# Side-chain swaps in an antibody Fv against a bacterial DUF411 domain-containing protein

Target: MRKTIFTAIASAVMFVGGAAHAATMTVYKSPSCGCCGKWVEHVEKHGFKVTTVPTADVMTVKKTLGVPQSLASCHTTKVGNYVIEGHVPAVDIKRLLATKPKVRGIAVAGMPMGSPGMEHGHHREPYATVAFDAAGKTKVFAQH

Starting Fv, each chain numbered sequentially: VH: QVQLQESGPGLVKPSQTLSLTCTVSAYTFTKEILWNWIRQHPGKGLEWIGYIDDKGITEYNPSLKSRVTISRDTSKNQFSLKLSSVTAADTAVYYCARFDPKTASASWGQGTTLTVSS VL: DIQMTQSPSSLSASVGDRVTITCRASQNAFNMLAWYQQKPGKVPKPLIYSAFGLQSGVPSRFSGSGSGTDFTLTISSLQPEDVATYFCHQAFMAPFTFGAGTKLELK

Co-folded model of the target and the binder:
């Protein structure tokens, strides 16, 4: 039909312009952290490109990036303008990047059993992904 | 399995530089492996000296940082420790160790005794 | 720096006794704590990783527990071959530090 040219051009533009780029993460972790490495595998399987930065003093990185002490975990990640603290599920990170809320970042405090990278058989603790702002004010982002 | 063996002089005079080499059997520079030096003083506990990783990045114990260099020679399957300006306080058994964070496994060498004496 | 305070420094126990050894970290080490066994004249042998994980080939009478700052190694029924010095080791933040050790002897 006489509209074939528009369909092909529109499809090529949309295909080339958007879907090819994975979001890039910079992960600061102790070089000795094995569970941090398992979390990196989790987010890579979900389409993120990861650069790891072995970090002797991750607690200073957390302070510099504004992670509240009560939310601290074993590793800290930057993606775009957001901070991701700890073993946050990739689904929550995707929602953060899609909705772009006015927060500093999201966190899973500590190392809850069953969070991504913390899988040990069928043992699982309930945990929340929590959003935090520059003032350290928190709000539940997702329940798991 | 991976085997590690320390080698070095056994005896070093004060103010000299200690140089130790760890030879690794079946050596492959696998990603994220930490190649460590650790020492044990007579009648005392263990002290971590530092590591070198698969990218050549080093980290040192702040107590030793001004005097320590860890390096590697991938063509010889070796990594090395240099400790400058030694004193009697540096007398210890020196171990090299391979740590794999993914499996949480550690392999230690047999240790080599270093004595600092005039 | 994370300081590891290990206690007791020594203890004597009988075959079959339950033995507990503790380490306290001066700062949160999460679960990144290991336990090592060192017999006289031997190199340290890994026992426990990640606070609770049993290394391959280690007898099931050994167990680890704790997280954060307080950690425990337990031998449920002491055997003669368990005579050794035991060390805890944090690997969360450099410098990676060891406890001073616990010398375990038979009565």
């Amino acid at each position: 039909m006489r509209k074939t040219i528009f369909t092909a051009i529109a499809s090529a533009v949309m295909f080339v312009g958007g879907a090819a780029h994975a979001a890039t993460m910079t992960v600061y972790k102790s070089p000795s952290c094995g569970c941090c490495g398992k979390w990196v595998e989790h987010v890579e399987k979900h389409g993120f490109k990861v650069t790891t930065v072995p970090t002797a003093d991750v607690m200073t990185v957390k302070k510099t990036l504004g992670v509240p002490q009560s939310l601290a975990s074993c590793h800290t990640t930057k993606v775009g303008n957001y901070v991701i603290e700890g073993h946050v599920p990739a689904v929550d990170i995707k929602r953060l990047l899609a909705t772009k809320p006015k927060v500093r970042g999201i966190a899973v405090a500590g190392m809850p059993m069953g969070s991504p990278g913390m899988e040990h058989g069928h043992h699982r603790e309930p945990y929340a992904t929590v959003a935090f702002d520059a003032a350290g004010k928190t709000k539940v982002f997702a329940q798991h | 399995q991976v085997q590690l063996q320390e080698s070095g002089p056994g005896l070093v005079k004060p103010s000299q530089t200690l140089s130790l080499t760890c030879t690794v059997s079946a050596y492959t520079f696998t990603k994220e492996i930490l190649w460590n030096w650790i020492r044990q003083h007579p009648g005392k506990g263990l002290e971590w000296i530092g590591y070198i990783d698969d990218k050549g990045i080093t980290e040192y114990n702040p107590s030793l940082k001004s005097r320590v260099t860890i390096s590697r020679d991938t063509s010889k399957n070796q990594f090395s420790l240099k400790l400058s300006s030694v004193t009697a306080a540096d007398t210890a058994v020196y171990y090299c160790a391979r740590f794999d964070p993914k499996t949480a496994s550690a392999s230690w060498g047999q240790g080599t005794t270093l004595t600092v004496s005039s | 720096d994370i300081q590891m305070t290990q206690s007791p420094s020594s203890l004597s126990a009988s075959v079959g006794d339950r033995v507990t050894i503790t380490c306290r970290a001066s700062q949160n080490a999460f679960n990144m704590l290991a336990w090592y066994q060192q017999k006289p004249g031997k190199v340290p042998k890994p026992l426990i990783y990640s606070a609770f994980g049993l290394q391959s080939g280690v007898p099931s009478r050994f167990s680890g527990s704790g997280s954060g700052t307080d950690f425990t190694l337990t031998i449920s029924s002491l055997q003669p071959e368990d005579v050794a010095t035991y060390f805890c080791h944090q690997a969360f933040m450099a410098p990676f530090t060891f406890g001073a050790g616990t010398k375990l002897e038979l009565k």

All structures and binding outcomes here are computed predictions, with no affinity measurements behind them.

## 1. Heavy-chain 51, light-chain 52

Heavy-chain Tyr51 rests against target Pro31, and light-chain Phe52 against target His120. How do Tyr51→Ser and Phe52→Leu compare with the starting design?

Prediction: The modelled interaction gets much weaker, and no reliable pose emerges. Losing either aromatic ring could be responsible.

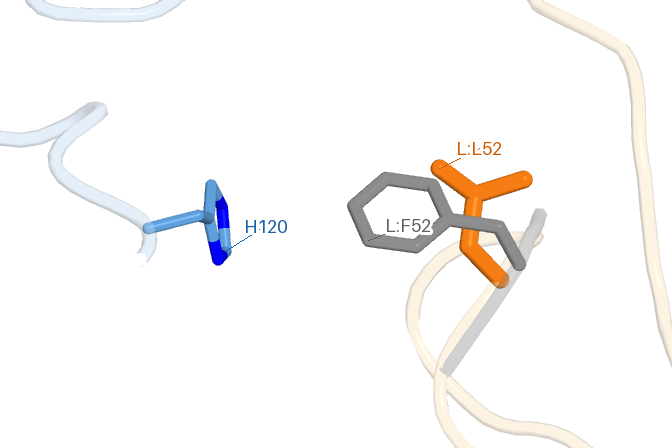
Light-chain Phe52→Leu near target His120, overlaid on the earlier pose, with the old side chain gray, the new orange and the target blue. Throughout, dashed lines are the polar contacts of just the one model drawn; the description keeps to bonds found in a majority of the models.

## 2. Heavy-chain 101, light-chain 30 and 52

Heavy-chain Pro101 touches target Ser32. Light-chain Phe30 covers target Ala72, Ser73, Cys74 and Met111, while Phe52 meets target His120. What follows from Pro101→Glu, Phe30→Val and Phe52→Leu?

Prediction: Predicted binding is far weaker, with no trustworthy placement. Valine may be too small for that patch, but the swaps cannot be separated.

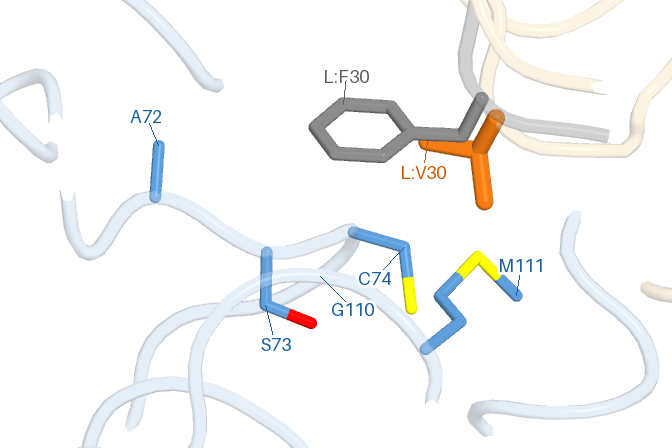
Light-chain Phe30→Val near target Ala72, Cys74 and Met111, overlaid on the earlier pose.

## 3. Heavy-chain 101

What does heavy-chain Pro101→Val do alone, at the contact with target Ser32?

Prediction: It is predicted to boost binding, and this variant becomes the current lead. Valine also touches target Ser32, so the contacts do not explain the gain. Releasing proline's backbone constraint may help the CDR-H3 loop settle.

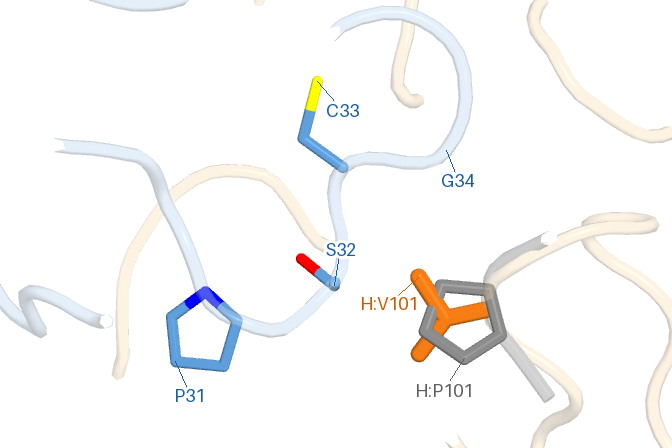
Heavy-chain Pro101→Val beside target Pro31, Ser32 and Cys33.

## 4. Heavy-chain 101, light-chain 30 and 52

Heavy-chain Val101 touches target Ser32, light-chain Phe30 covers the target's Cys74 patch, and light-chain Phe52 now meets target Met113. How do Val101→Leu, Phe30→Pro and Phe52→Ile fare?

Prediction: Predicted affinity decreases, and the Fv binds in a different modelled pose. Leu101 moves to target Lys63 and Gln69, Pro30 only grazes target Ser32 and Met111, and Ile52 finds no lasting partner. Lost aromatic packing may unseat the light chain.

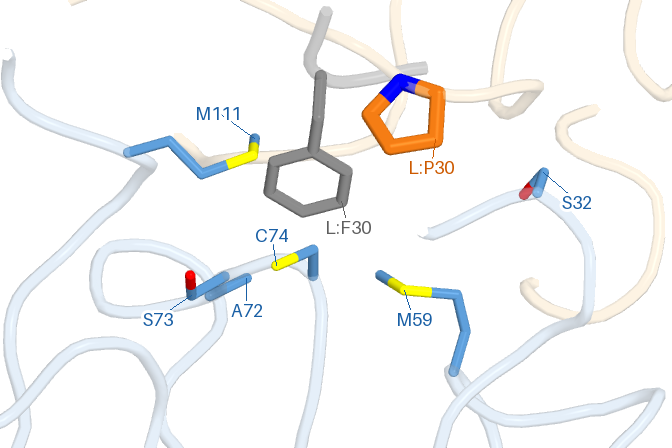
Light-chain Phe30→Pro with target Ser32, Cys74 and Met111.

## 5. Heavy-chain 34, light-chain 92

Heavy-chain Leu34 lies against target Pro31 and Ser32. Light-chain Phe92 contacts target Val58 and Met59, and its backbone hydrogen-bonds to target Ser30. What about Leu34→Gln with Phe92→Ser?

Prediction: The pair is computed to be highly unfavorable, leaving the pose uncertain. Both swaps put polar groups where nonpolar ones were packing, a plausible cause.

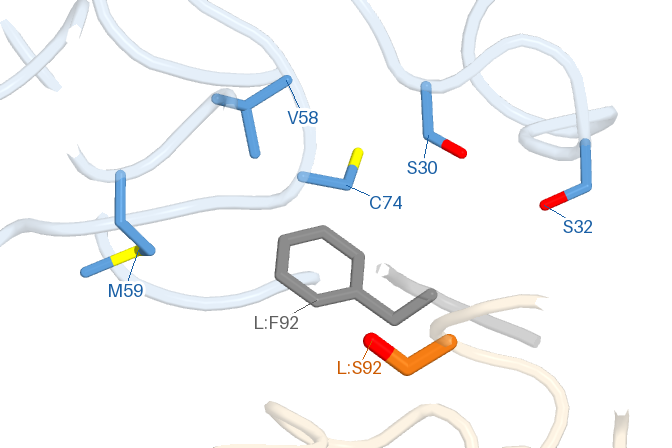
Light-chain Phe92→Ser near target Ser30, Val58 and Met59.

## 6. Light-chain 30

Light-chain Phe30 spans target Ala72, Ser73, Cys74 and Met111. What is the effect of Phe30→Asp?

Prediction: This swap is predicted to diminish binding sharply. The Fv adopts another pose, with Asp30 hydrogen-bonded to target Ser30 and Ser32. A short, charged side chain probably cannot replace the ring on this largely nonpolar patch.

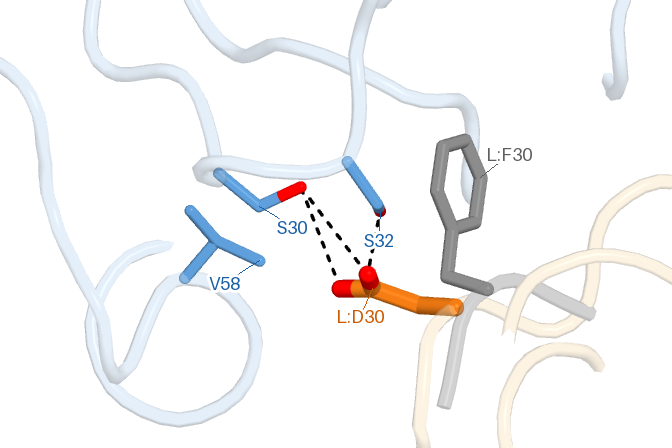
Light-chain Phe30→Asp near target Ser30, Ser32 and Val58, with the old binder overlaid on the new pose.

## 7. Heavy-chain 104, light-chain 93

Heavy-chain Ala104 makes no consistent target contact, and light-chain Met93 lies against target Asp57. How do Ala104→Gln and Met93→Lys perform?

Prediction: The modelled interaction gets stronger, giving a new current lead with a shifted pose. Gln104 hydrogen-bonds to the backbone of target Pro31 and touches target Ser32 and Gly34. Lys93 stays beside target Asp57. Glutamine's reach and lysine's complementary charge could each contribute.

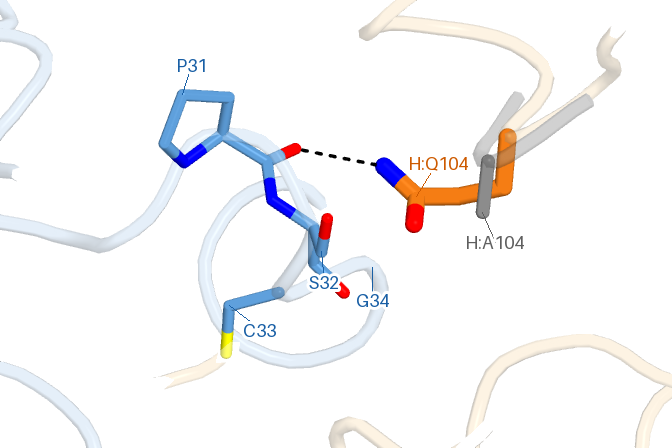
Heavy-chain Ala104→Gln near target Pro31, Ser32 and Gly34, with the old binder overlaid on the new pose.

## 8. Light-chain 92

Light-chain Phe92 sits against target Val58 and Met59. What happens with Phe92→Leu?

Prediction: Predicted affinity decreases steeply. Leucine keeps target Val58 but loses Met59, suggesting that the site needs the ring's breadth as well as its nonpolar character.

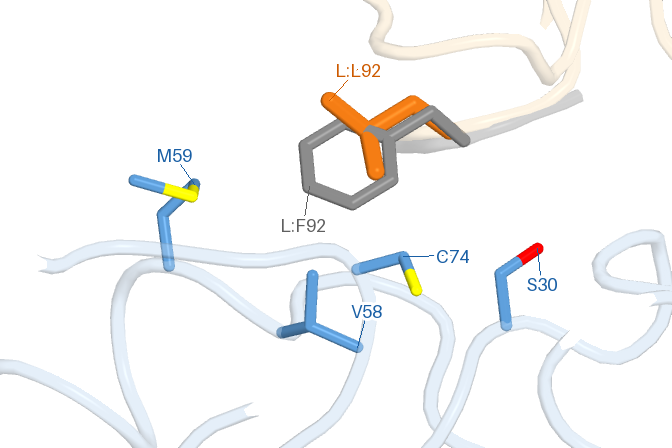
Light-chain Phe92→Leu near target Val58, Met59 and Cys74.

## 9. Heavy-chain 53, light-chain 50 and 52

Heavy-chain Asp53 brushes target Pro54. Light-chain Ser50 skims target Ser32 and Gly34, and Phe52 rests on target His120. How do Asp53→Glu, Ser50→Arg and Phe52→Arg compare with the current lead?

Prediction: Predicted binding is much weaker. Glu53 and Arg52 hold no stable contact, and Arg50 just reaches target Cys35. The arginines may add bulk and charge without finding an acidic partner.

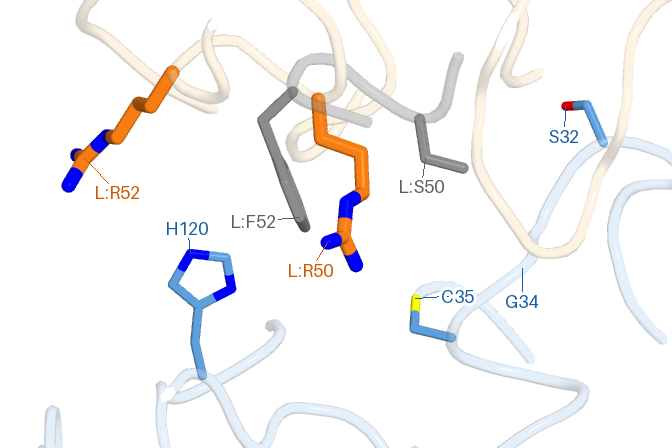
Light-chain Ser50→Arg and Phe52→Arg near target Ser32, Cys35 and His120.

## 10. Light-chain 31, 32 and 92

Light-chain Asn31 touches target Met111, Met32 meets target Ser32, Cys33 and Cys74, and Phe92 covers target Val58 and Met59. What comes of Asn31→Asp, Met32→Leu and Phe92→Leu?

Prediction: The combination is computed to be strongly unfavorable. Asp31 still touches target Met111, but Leu32 retains only target Cys33, and Leu92 trades its packing for a backbone hydrogen bond to target Ser30. Phe92→Leu is costly alone, so the other swaps are hard to judge.

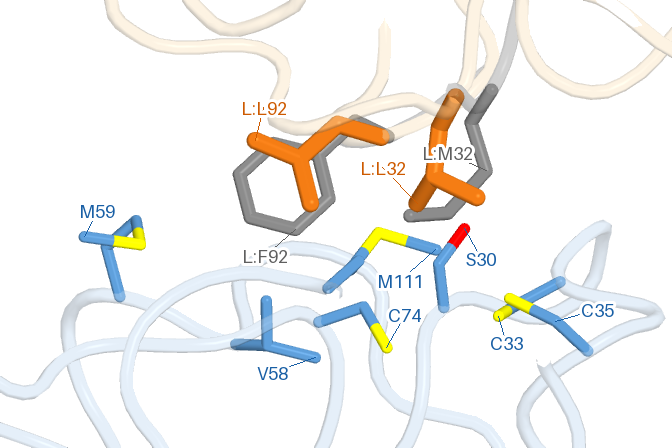
Light-chain Phe92→Leu and Met32→Leu near target Cys33, Val58, Met59 and Cys74.

## 11. Light-chain 92

How does light-chain Phe92→Tyr affect the contact with target Val58 and Met59?

Prediction: The modelled interaction gets weaker, though less so than with leucine. Tyrosine keeps target Met59 and makes a backbone hydrogen bond to target Ser30, but loses target Val58. Its hydroxyl may nudge the ring out of place.

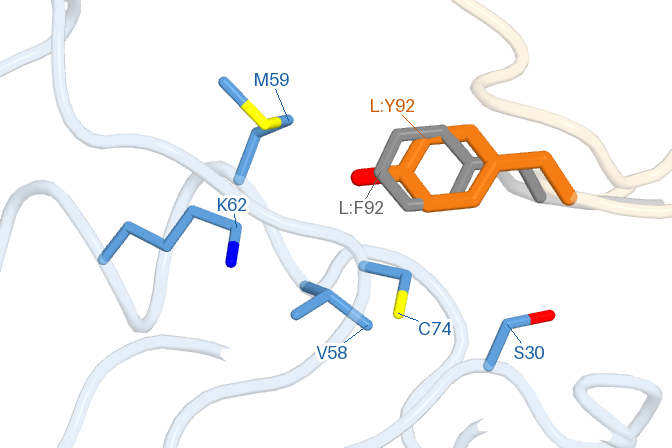
Light-chain Phe92→Tyr near target Ser30, Val58 and Met59.

## 12. Heavy-chain 102, light-chain 91 and 94

Heavy-chain Lys102 has no regular target partner. The backbones of light-chain Ala91 and Ala94 hydrogen-bond to target Ser30 and Ala56, respectively. What do Lys102→Arg, Ala91→Asn and Ala94→Met bring?

Prediction: Predicted affinity increases, and the variant takes over as the current lead. Arg102 lightly touches target Lys38 and Glu41. Asn91 lies against target Ser32, its backbone bonding to both target Ser30 and Ser32. Met94 keeps its backbone bond and adds packing against target Pro31 and Ala56. Fuller coverage of these target loops may explain the gain, though no swap is isolated.

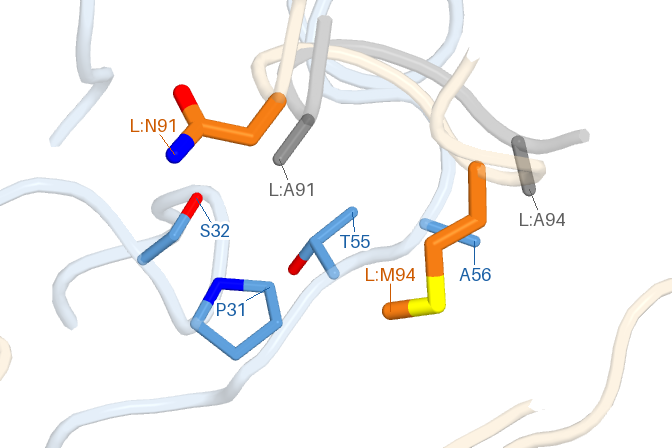
Light-chain Ala91→Asn and Ala94→Met near target Pro31, Ser32 and Ala56.

## 13. Heavy-chain 34, light-chain 30 and 91

Heavy-chain Leu34 touches target Pro31 and Ser32. Light-chain Phe30 covers the target's Cys74 patch, now including Met59, and Asn91 bonds to target Ser30 and Ser32. How do Leu34→Pro, Phe30→Tyr and Asn91→Gly fare?

Prediction: Together they are predicted to diminish binding greatly, and no dependable pose results. Proline and glycine may disturb the backbone, so tyrosine's own effect is unknown.

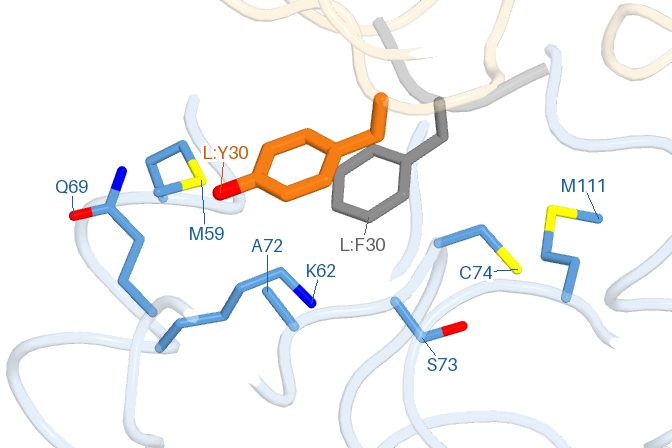
Light-chain Phe30→Tyr near target Met59, Cys74 and Met111.

## 14. Light-chain 30, 91 and 96

Light-chain Phe30 covers that same patch, Asn91 engages target Ser30 and Ser32, and Phe96 skims target Ser30, Pro31 and Ser32. What results from Phe30→Met, Asn91→Leu and Phe96→Ser?

Prediction: Predicted binding is about the same, and the current lead stays. Met30 touches target Ser73 and Met111, Leu91 keeps the backbone bond to target Ser30 and contact with Ser32, and Ser96 loses touch. Long, nonpolar methionine may stand in for the ring, although opposing effects could be cancelling.

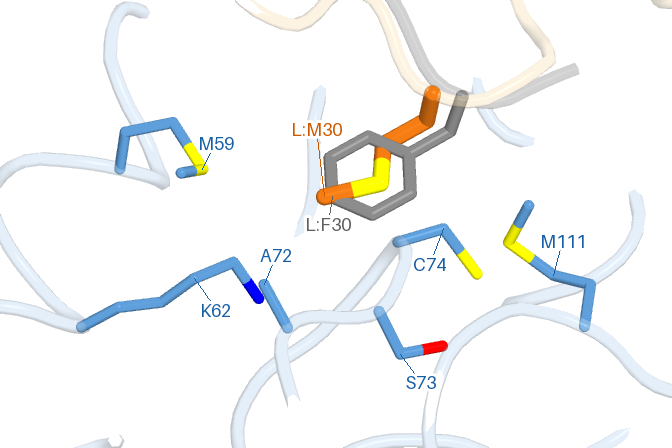
Light-chain Phe30→Met near target Ser73, Cys74 and Met111.

## 15. Heavy-chain 102, light-chain 91

Heavy-chain Arg102 brushes target Lys38 and Glu41, while light-chain Asn91 engages target Ser30 and Ser32. What about Arg102→Lys with Asn91→Ser?

Prediction: Predicted affinity is essentially unchanged, so neither swap is kept. Lys102 forms a salt bridge with target Glu41. Ser91 preserves the backbone bonds and adds a side-chain hydrogen bond to target Ser32, while light-chain Phe92 loses its bond to target Ser30. Gains and losses may balance.

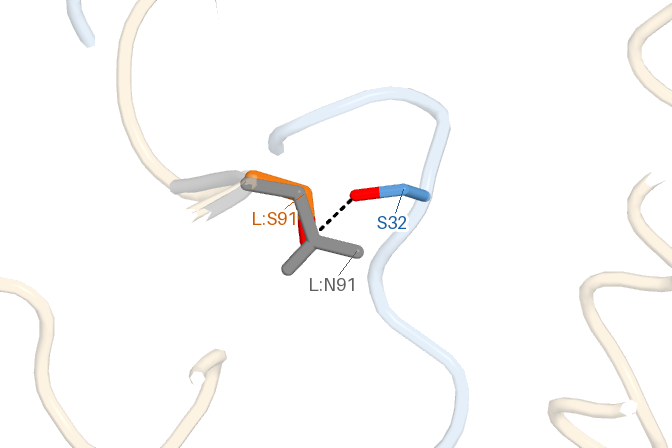
Light-chain Asn91→Ser beside target Ser32.

## What this target wants from a binder

Variant 12 is the best overall, with a confidently modelled interface and far stronger predicted binding than the start. It carries heavy-chain Pro101→Val, Lys102→Arg and Ala104→Gln, and light-chain Ala91→Asn, Met93→Lys and Ala94→Met.

Final sequence: VH: QVQLQESGPGLVKPSQTLSLTCTVSAYTFTKEILWNWIRQHPGKGLEWIGYIDDKGITEYNPSLKSRVTISRDTSKNQFSLKLSSVTAADTAVYYCARFDVRTQSASWGQGTTLTVSS VL: DIQMTQSPSSLSASVGDRVTITCRASQNAFNMLAWYQQKPGKVPKPLIYSAFGLQSGVPSRFSGSGSGTDFTLTISSLQPEDVATYFCHQNFKMPFTFGAGTKLELK

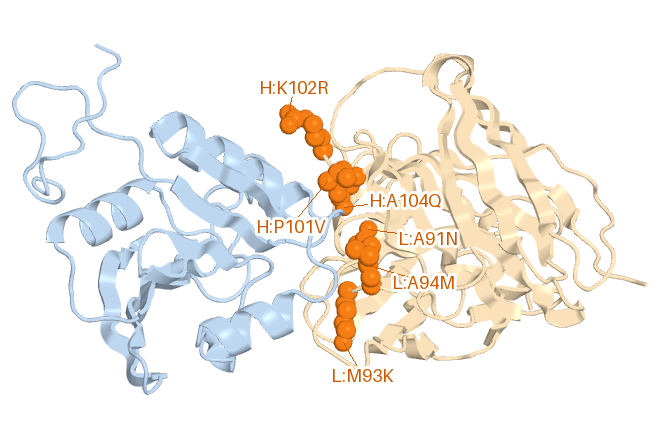
The final complex, with the target pale blue, the binder pale orange and side chains that differ from the start as orange spheres.

The predictions favor broad nonpolar side chains on the light chain: Phe92 against target Val58 and Met59, and Phe30, or possibly methionine, around target Cys74 and Met111. Light-chain Met94 and Lys93 suit target Ala56 and Asp57, with Lys93 forming a salt bridge in the final model. Light-chain 91 bonds largely through its backbone and appears to accept several side chains.

Around target Pro31 and Ser32, the models favor heavy-chain Val101 for packing and Gln104 for reaching the target backbone, though only valine's benefit is shown alone. Heavy-chain Leu34 and Tyr51, and light-chain Met32 and Phe52, also seem worth keeping, but the evidence comes only from combined swaps.

The clearest things to avoid, by these predictions, are aspartate at light-chain 30 and leucine or tyrosine at light-chain 92. New hydrogen bonds do not appear to repay lost nonpolar packing at either site.